# Walking through a nanobody interface with ureidoglycolate lyase

A lone arginine stands out in a site otherwise rich in aspartate and glutamate on ureidoglycolate lyase from Rhizobium etli, the target of the nanobody (VHH) followed here. Every structure and every verdict on binding below comes from computation, with no experiment behind it.

Target sequence: MPEFLDIRPLTRSAFAPFGEVIEADPASMRLINGGTTERFHALAAAEAAGEGARVIINLFRGQPRSFPYDVDMMERHPFGSQSFSPISGRPFLVVVSEDEGGRPGKPQVFFARGDQGVNYRRNVWHHPLMALGQTSDFLVVDRDGLGNNLEEFFFETPFVIKEPAP

Starting nanobody: EVQLVESGGGLVQPGRSLTLSCAASGFTSGLRNMGWYRQAPGKQRELVALIYREFTRYADSVKGRFTISRDNAKNSIYLQMNSLRPEDTALYYCAKLKSSGDVDLESGVDYWGQGTQVTVSS

Modelled complex:
């Protein structure tokens, strides 16, 4: 019998073990440019470790996922952080696990609003991009460099995400 | 031990059809991210068709002629090749892909099969 995963709202406090939420947080706001610009300062810091490493910027165009959806694996990036900010303004799912002795624990699923991005800290277990509804674009701040920056783990029995409520 | 074994290649006349099979063994997960690649003489290996979970993708040169399919009960994937042309002549490989690797790079592939030869000529 498959284990179903509950979907929770994405909040900074709930996501804190995994990384940062990129959003217009009033507590981080600073006025600049003579008061004409609100800067939401230092929401996340990109990480790029290893020989020849640099921070790069990608655009990801993700296809919407079908439900029920089998979460059969998690991945992590040992040498860099990875952020996703929705350019299309549409919601998406964020699936992360705490580390349990070098393997991902039970995934936690967050519903990200179209005005929220995430940053996965270095080496955090996550599932690949899960766009909802229709094809969506994401600004991705990523690591480029030498070394193997992809570790995958496949669950023996997948977890299942039911279609998010409208 | 993970193994991918292709079969179904052969010599066929232009305009005919052929079905390739790939039997997978040693996998602990399902056949979610699988593909067919081909390498023609003197050319680099190229993606022909891909199943990534619920999505399929085809090289432009084979769209409308080739169909990739998956049978999880038989632990196999297939490539139905219709309206074959001489330029489809190649060694065809089954592959298991990484979930987030670049499908055009060998580093995006976890496991390769040995290949099955398809020759299309009069």
């Amino acid at each position: 019998m498959p284990e179903f995963l509950d979907i929770r709202p994405l909040t900074r406090s709930a996501f804190a073990p995994f990384g940062e939420v990129i959003e217009a947080d009033p507590a981080s706001m600073r006025l600049i440019n003579g008061g004409t610009t609100e800067r939401f300062h230092a929401l996340a810091a990109a990480e790029a470790a290893g020989e020849g490493a640099r921070v790069i910027i990608n655009l990801f165009r993700g296809q919407p996922r079908s439900f029920p959806y089998d979460v059969d694996m998690m991945e992590r990036h040992p040498f860099g952080s990875q952020s996703f900010s929705p350019i299309s303004g549409r919601p998406f799912l964020v699936v992360v696990s705490e580390d349990e002795g070098g393997r991902p624990g039970k995934p936690q699923v967050f519903f990200a609003r179209g005005d929220q991005g995430v940053n996965y800290r270095r080496n955090v277990w996550h599932h690949p991009l899960m766009a909802l509804g229709q094809t969506s674009d994401f600004l991705v701040v990523d690591r480029d460099g030498l070394g193997n920056n992809l570790e995958e783990f496949f669950f023996e029995t997948p977890f299942v995400i039911k279609e998010p409520a409208p | 031990e993970v193994q991918l074994v292709e079969s179904g290649g052969g010599l066929v006349q232009p305009g005919r059809s052929l079905t390739l099979s790939c039997a997978a063994s040693g996998f602990t997960s399902g056949l979610r991210n699988m593909g067919w690649y081909r390498q023609a003489p003197g050319k680099q290996r190229e993606l022909v068709a891909l199943i990534y979970r619920e999505f399929t993708r085809y090289a432009d040169s084979v769209k409308g002629r080739f169909t990739i399919s998956r049978d999880n009960a038989k632990n196999s994937i297939y490539l139905q090749m219709n309206s074959l042309r001489p330029e489809d002549t190649a060694l065809y490989y089954c592959a298991k892909l990484k979930s987030s690797g670049d499908v055009d790079l060998e580093s995006g592939v976890d496991y390769w099969g040995q290949g099955t030869q398809v020759t299309v000529s009069s």

Numbering is sequential along each chain and follows no antibody scheme. The target's arginine, R65, lies in a loop with Q63 and S66. The site also holds the acids D70, D72, E75 and E152, and the largely nonpolar Y69, M73, L150 and F154.

The nanobody meets this surface with its three binding loops, CDR1, CDR2 and CDR3. Every mutation is in the nanobody, and each design is compared with its parent, the best design so far.

Design 1. Predicted affinity after F55->R stands far below that of the parent. The binder's F55, in CDR2, rests against target Q63 and R65, whereas the mutant cannot be placed on the target with confidence. Arginine gives up the ring and would bring a positive charge close to R65, and either change could be costly.

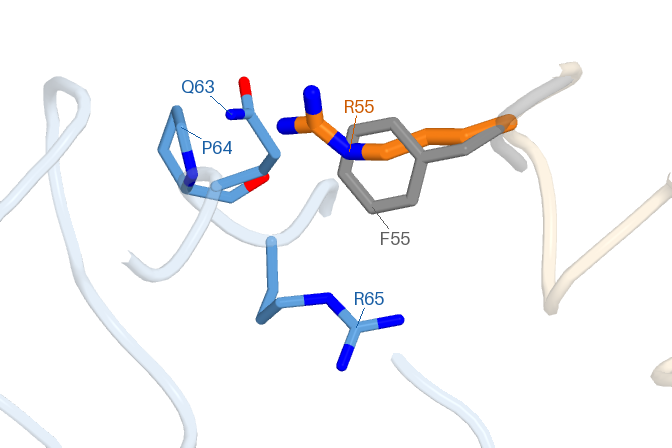
F55->R overlaid on the parent's pose, with the old side chain gray, the new one orange, and target Q63, P64 and R65 blue. Throughout, dashed lines are the polar contacts of just the one model drawn; a bond that most other predictions lack is treated as absent in the text.

Design 2. Versus the parent, K98->H is predicted to bind far worse. The binder's K98, in CDR3, lies against target E152, and with histidine no reliable binding arrangement emerges. Being shorter and mostly uncharged, histidine may be a poor substitute beside this glutamate.

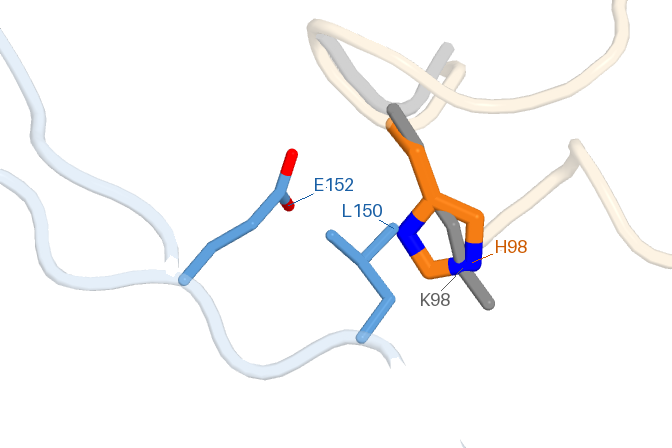
K98->H with target L150 and E152.

Design 3. For N33->S with L105->S, the computed effect on binding is about neutral, and the parent stays. Neither position, in CDR1 and CDR3 respectively, keeps steady contact with the target before or after. Elsewhere, binder E54 loses its salt bridge to target R65 and gains a hydrogen bond to S66, possibly an even trade.

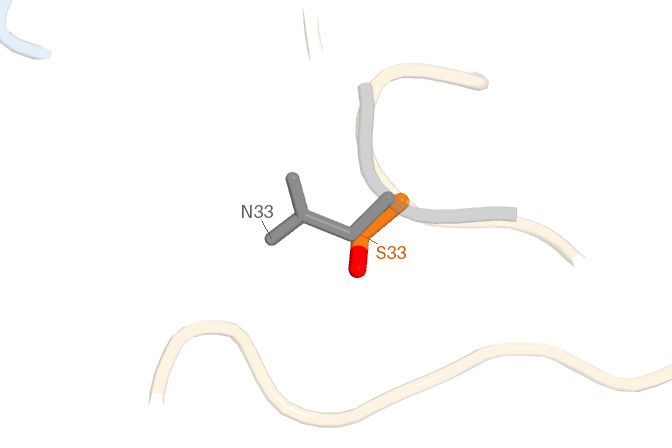
N33->S, with no target residue near enough to draw.

Design 4. F55->L appears to impair modelled binding severely. The parent's ring contacts target Q63 and R65, but the leucine mutant finds no dependable fit. Since leucine adds no charge, repulsion cannot explain both losses at this position. The flat aromatic face of phenylalanine probably matters.

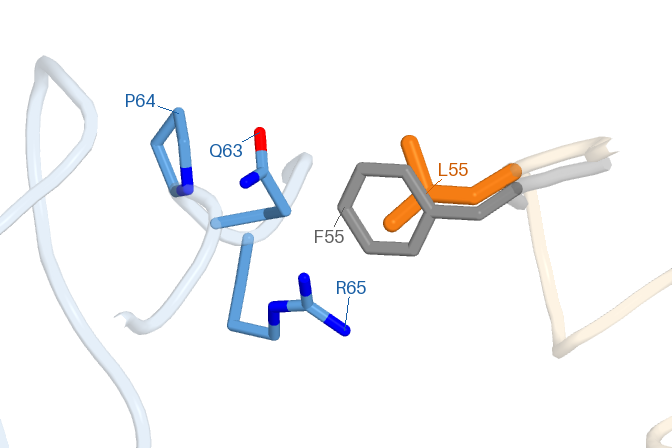
F55->L with target Q63, P64 and R65.

Design 5. The K98->A mutant is expected to bind the target far less avidly than the parent. Alanine removes the long chain that lies against target E152, and the complex becomes uncertain. A methyl group is presumably too small to maintain that contact.

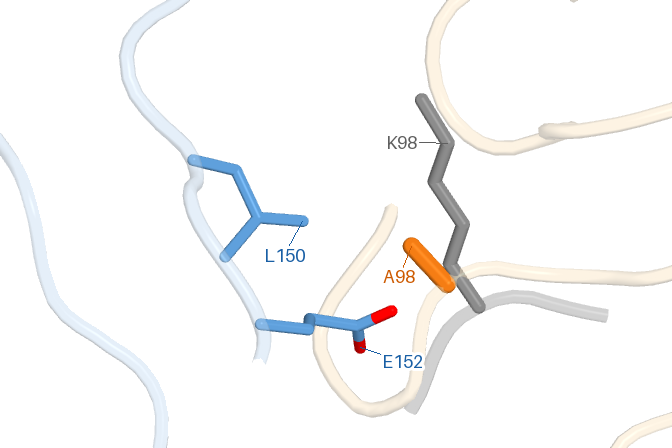
K98->A with target L150 and E152.

Design 6. After Y52->Q and R53->N, both in CDR2, predicted affinity falls far below the parent's. Binder Y52 only grazes target R65. Binder R53, although near that like charge, packs against and hydrogen-bonds to target Y69, bonds to the D70 backbone and forms a salt bridge with D72. The mutant has no trustworthy placement. Losing the arginine's reach and charge is the likelier cause, but the two mutations are not separated.

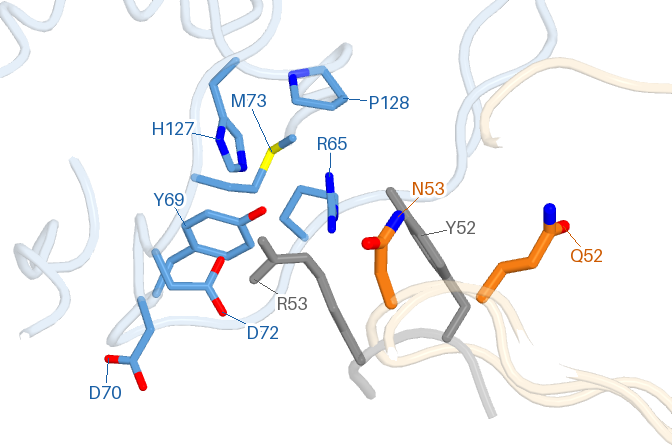
Y52->Q and R53->N with target residues including R65, Y69, D70 and D72.

Design 7. Versus the parent, L31->H with K98->F is predicted to bind better, and both mutations are carried forward. In CDR1, L31 has no steady contact, while H31 touches and hydrogen-bonds to target D70. In CDR3, F98 keeps the contact with target E152 and adds L150, a natural partner for a nonpolar ring. Binder R32 gives up its salt bridges to target D70 and D72 and settles against F154, and binder E54 gains a hydrogen bond to target S66. The benefit could come from either mutation or both.

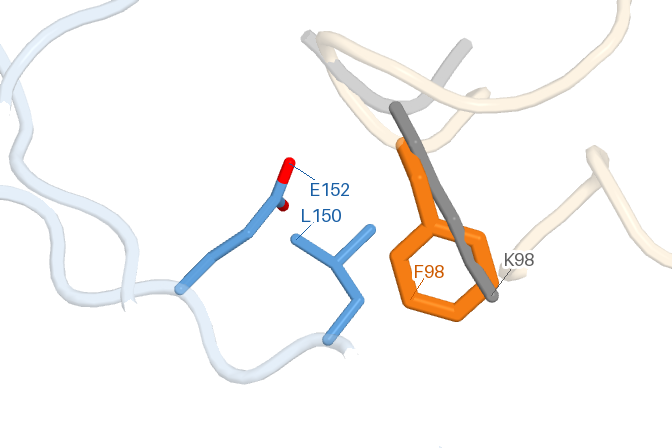
K98->F with target L150 and E152.

Design 8. For L97->I with F98->A, the computed effect on binding is unfavorable. Position 97 in CDR3 has no lasting target contact with either side chain. Alanine at 98 merely brushes target L150 and E152, where phenylalanine packs against both. That lost packing is a plausible cause, though isoleucine may contribute.

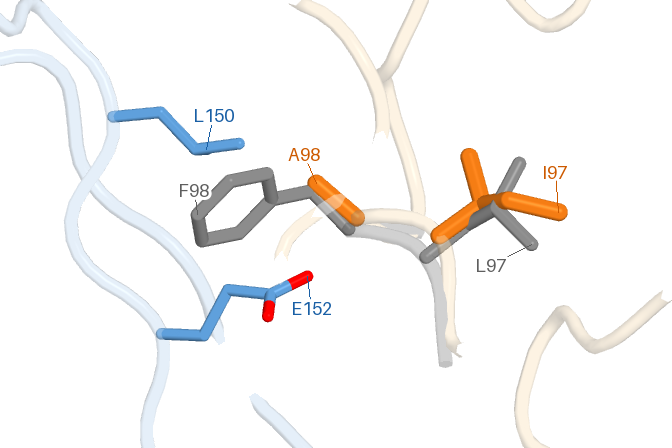
L97->I and F98->A with target L150 and E152.

Design 9. K96->R with S99->K appears to weaken predicted binding greatly. In the parent's CDR3, K96 hardly reaches target E152, while S99 hydrogen-bonds to it through both backbone and side chain. The mutant yields no convincing complex. Lysine might seem suited to this acidic patch, but the larger side chains may not fit.

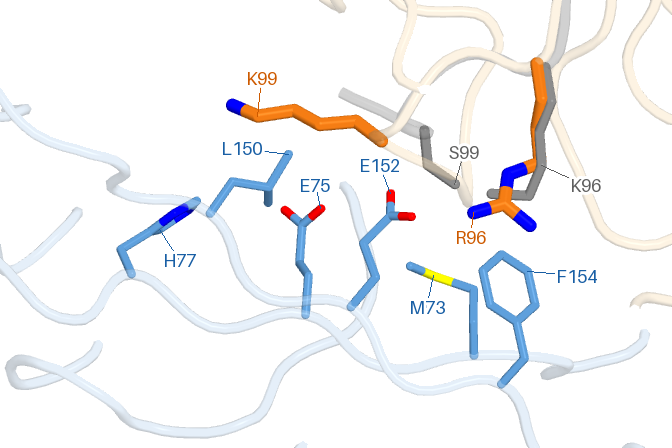
K96->R and S99->K overlaid on the parent's pose, with target residues including M73, E75 and E152.

Design 10. The mutant carrying H31->R and S100->N is expected to bind far less avidly than the parent. R31 replaces histidine's hydrogen bond to target D70 with a salt bridge and also touches D72. In CDR3, N100 lies against target L150 but lacks serine's hydrogen bond to E75. Binder S99 picks up a bond to E75, and binder F98 loses contact with target E152. A new salt bridge is thus no guarantee of improvement, perhaps because the rearranged CDR3 contacts cost more.

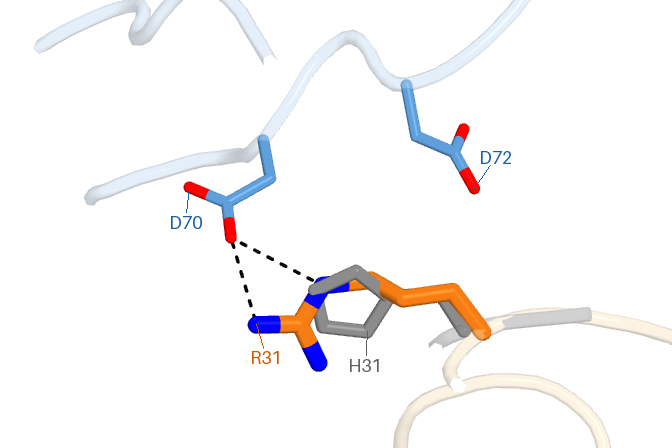
H31->R with target D70 and D72.

Design 11. Modelled affinity after R32->S and R53->S stands far below that of the parent. Binder R32 leans on target F154, and R53 ties together target Y69, D70 and D72. With two serines, the nanobody's position is unresolved. Short, neutral side chains probably cannot span these distances, though each mutation's share of the loss is unknown.

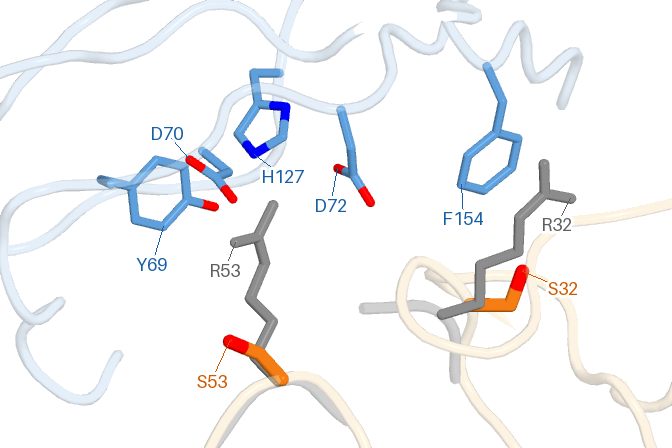
R32->S and R53->S overlaid on the parent's pose, with target Y69, D70, D72, H127 and F154.

Design 12. Versus the parent, S99->K alone is predicted to bind far worse. Serine's hydrogen bonds to target E152 give way to an uncertain complex, so this mutation is damaging even without K96->R. With the backbone held so close to E152, there may be too little room for lysine.

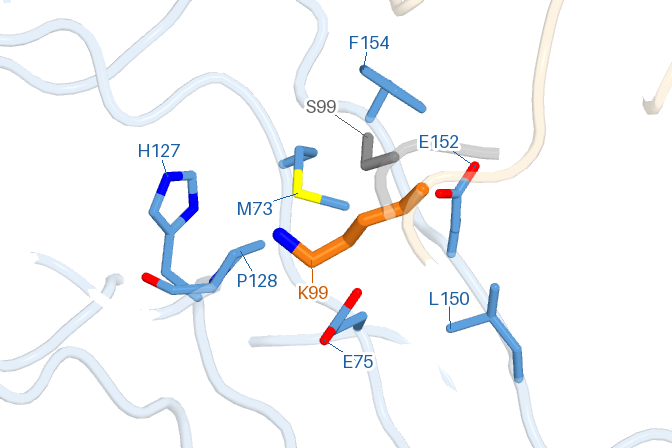
S99->K overlaid on the parent's pose, with target residues including M73, E75, E152 and F154.

Design 13. For R53->I with E54->S, the computed effect on binding is strongly unfavorable. These CDR2 mutations remove the arginine that engages target Y69, D70 and D72 and the glutamate that hydrogen-bonds to S66, and no reliable fit remains. Isoleucine has no polar group to replace arginine's bonds, which may explain much of the loss.

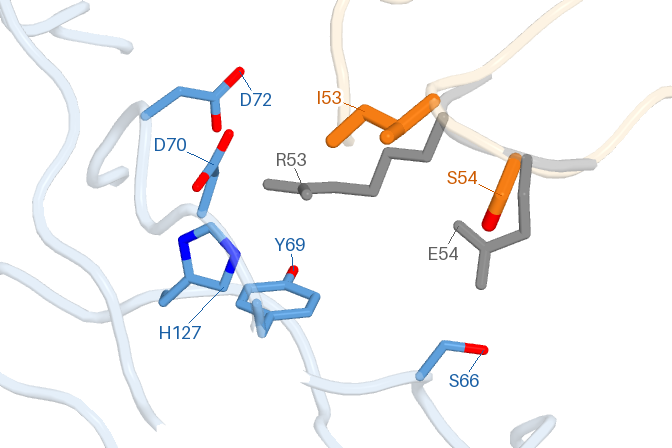
R53->I and E54->S overlaid on the parent's pose, with target S66, Y69, D70, D72 and H127.

Design 14. S99->V appears to improve predicted binding, and this design becomes the parent. Valine keeps the backbone hydrogen bond to target E152 and exchanges serine's side-chain bond for packing against M73 and E152. Set beside the lysine result, this suggests a spot that suits a compact, nonpolar side chain next to the methionine.

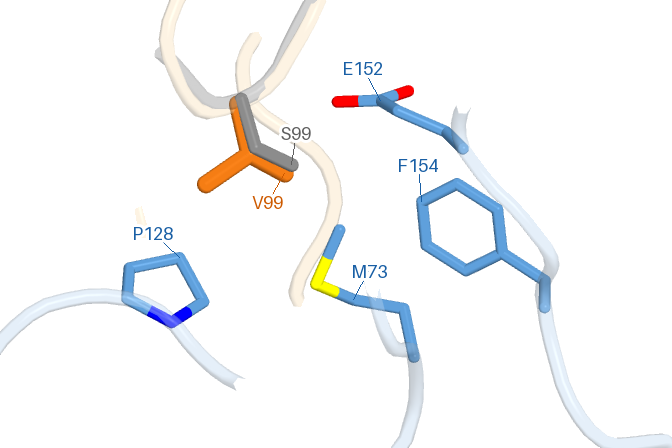
S99->V with target M73, P128, E152 and F154.

Design 15. The L97->V mutant is expected to bind far less avidly than the parent. Binder L97 has no steady contact with the target, yet valine leaves the complex poorly defined. The contacts do not explain this. Leucine may help support the shape of CDR3.

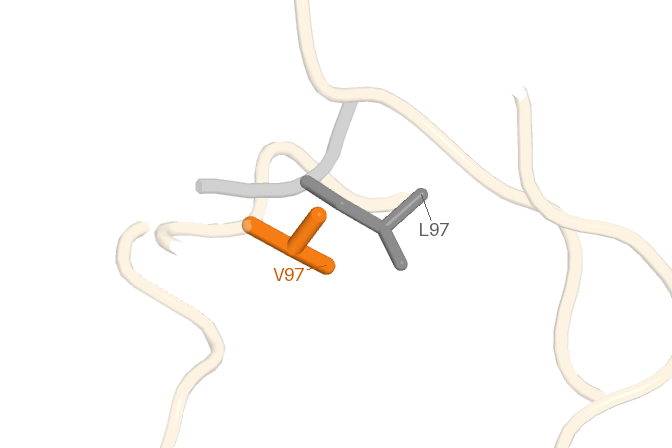
L97->V, with no target residue near enough to draw.

Design 16. Predicted affinity after Y52->V and F98->Y stands far below the parent's. Binder Y52 only skims target Y69, and F98 lies against target L150 and E152, while the mutant cannot be positioned reliably. The added hydroxyl at 98 may be hard to accommodate, or Y52 may brace CDR2. This pair cannot distinguish the two ideas.

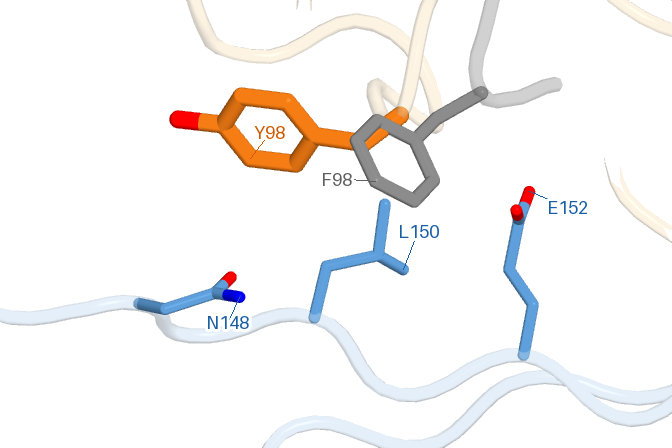
F98->Y with target N148, L150 and E152.

Design 17. Versus the parent, S29->L with R57->H is predicted to bind better, and both mutations are kept. Neither position 29 in CDR1 nor position 57 in CDR2 touches the target steadily, before or after. The contacts offer no explanation, and neither mutation can be credited alone.

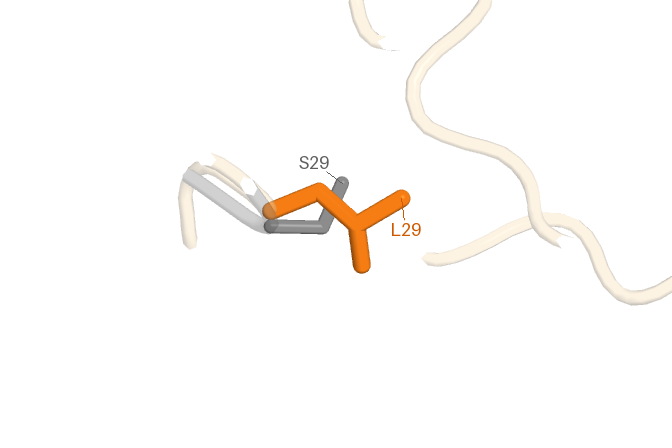
S29->L, with no target residue near enough to draw.

Design 17 is the best overall, carrying S29->L, L31->H, R57->H, K98->F and S99->V. Its predicted binding is far better than that of the starting nanobody, and its interface is modelled with confidence.

Final nanobody: EVQLVESGGGLVQPGRSLTLSCAASGFTLGHRNMGWYRQAPGKQRELVALIYREFTHYADSVKGRFTISRDNAKNSIYLQMNSLRPEDTALYYCAKLFVSGDVDLESGVDYWGQGTQVTVSS

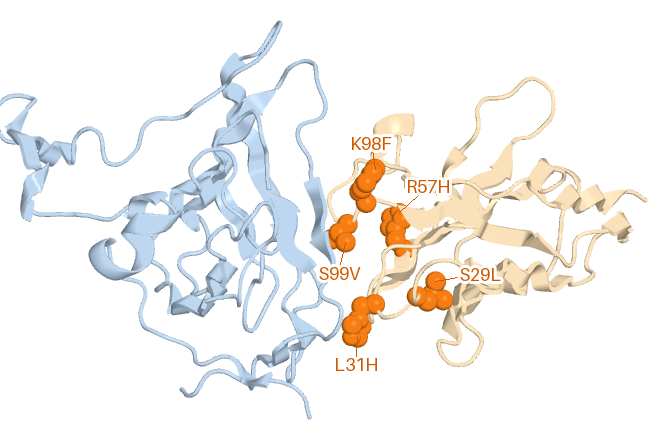
The final complex, with the target pale blue, the nanobody pale orange, and side chains that differ from the start as orange spheres.

Against this target, the predictions favor a binder that combines well-placed polar bonds with close packing. In CDR2 they favor phenylalanine at 55 against target Q63 and R65, a hydrogen-bonding glutamate at 54 for S66, and arginine at 53 for Y69, D70 and D72. Every design lacking that arginine fares far worse, although each carries a second mutation. In CDR1, the favored arrangement has histidine at 31 bonded to target D70 and arginine at 32 against F154.

In CDR3, the predictions favor phenylalanine at 98 across target L150 and E152, a compact valine at 99 beside M73 with its backbone bonded to E152, and a small hydrogen-bond donor, serine, at 100 for E75. They also favor retaining L97 and the pair L29 and H57, despite their lack of steady contact. They argue against arginine or leucine at 55, histidine or alanine at 98, and lysine at 99, and against adding positive charge simply because the site is acidic.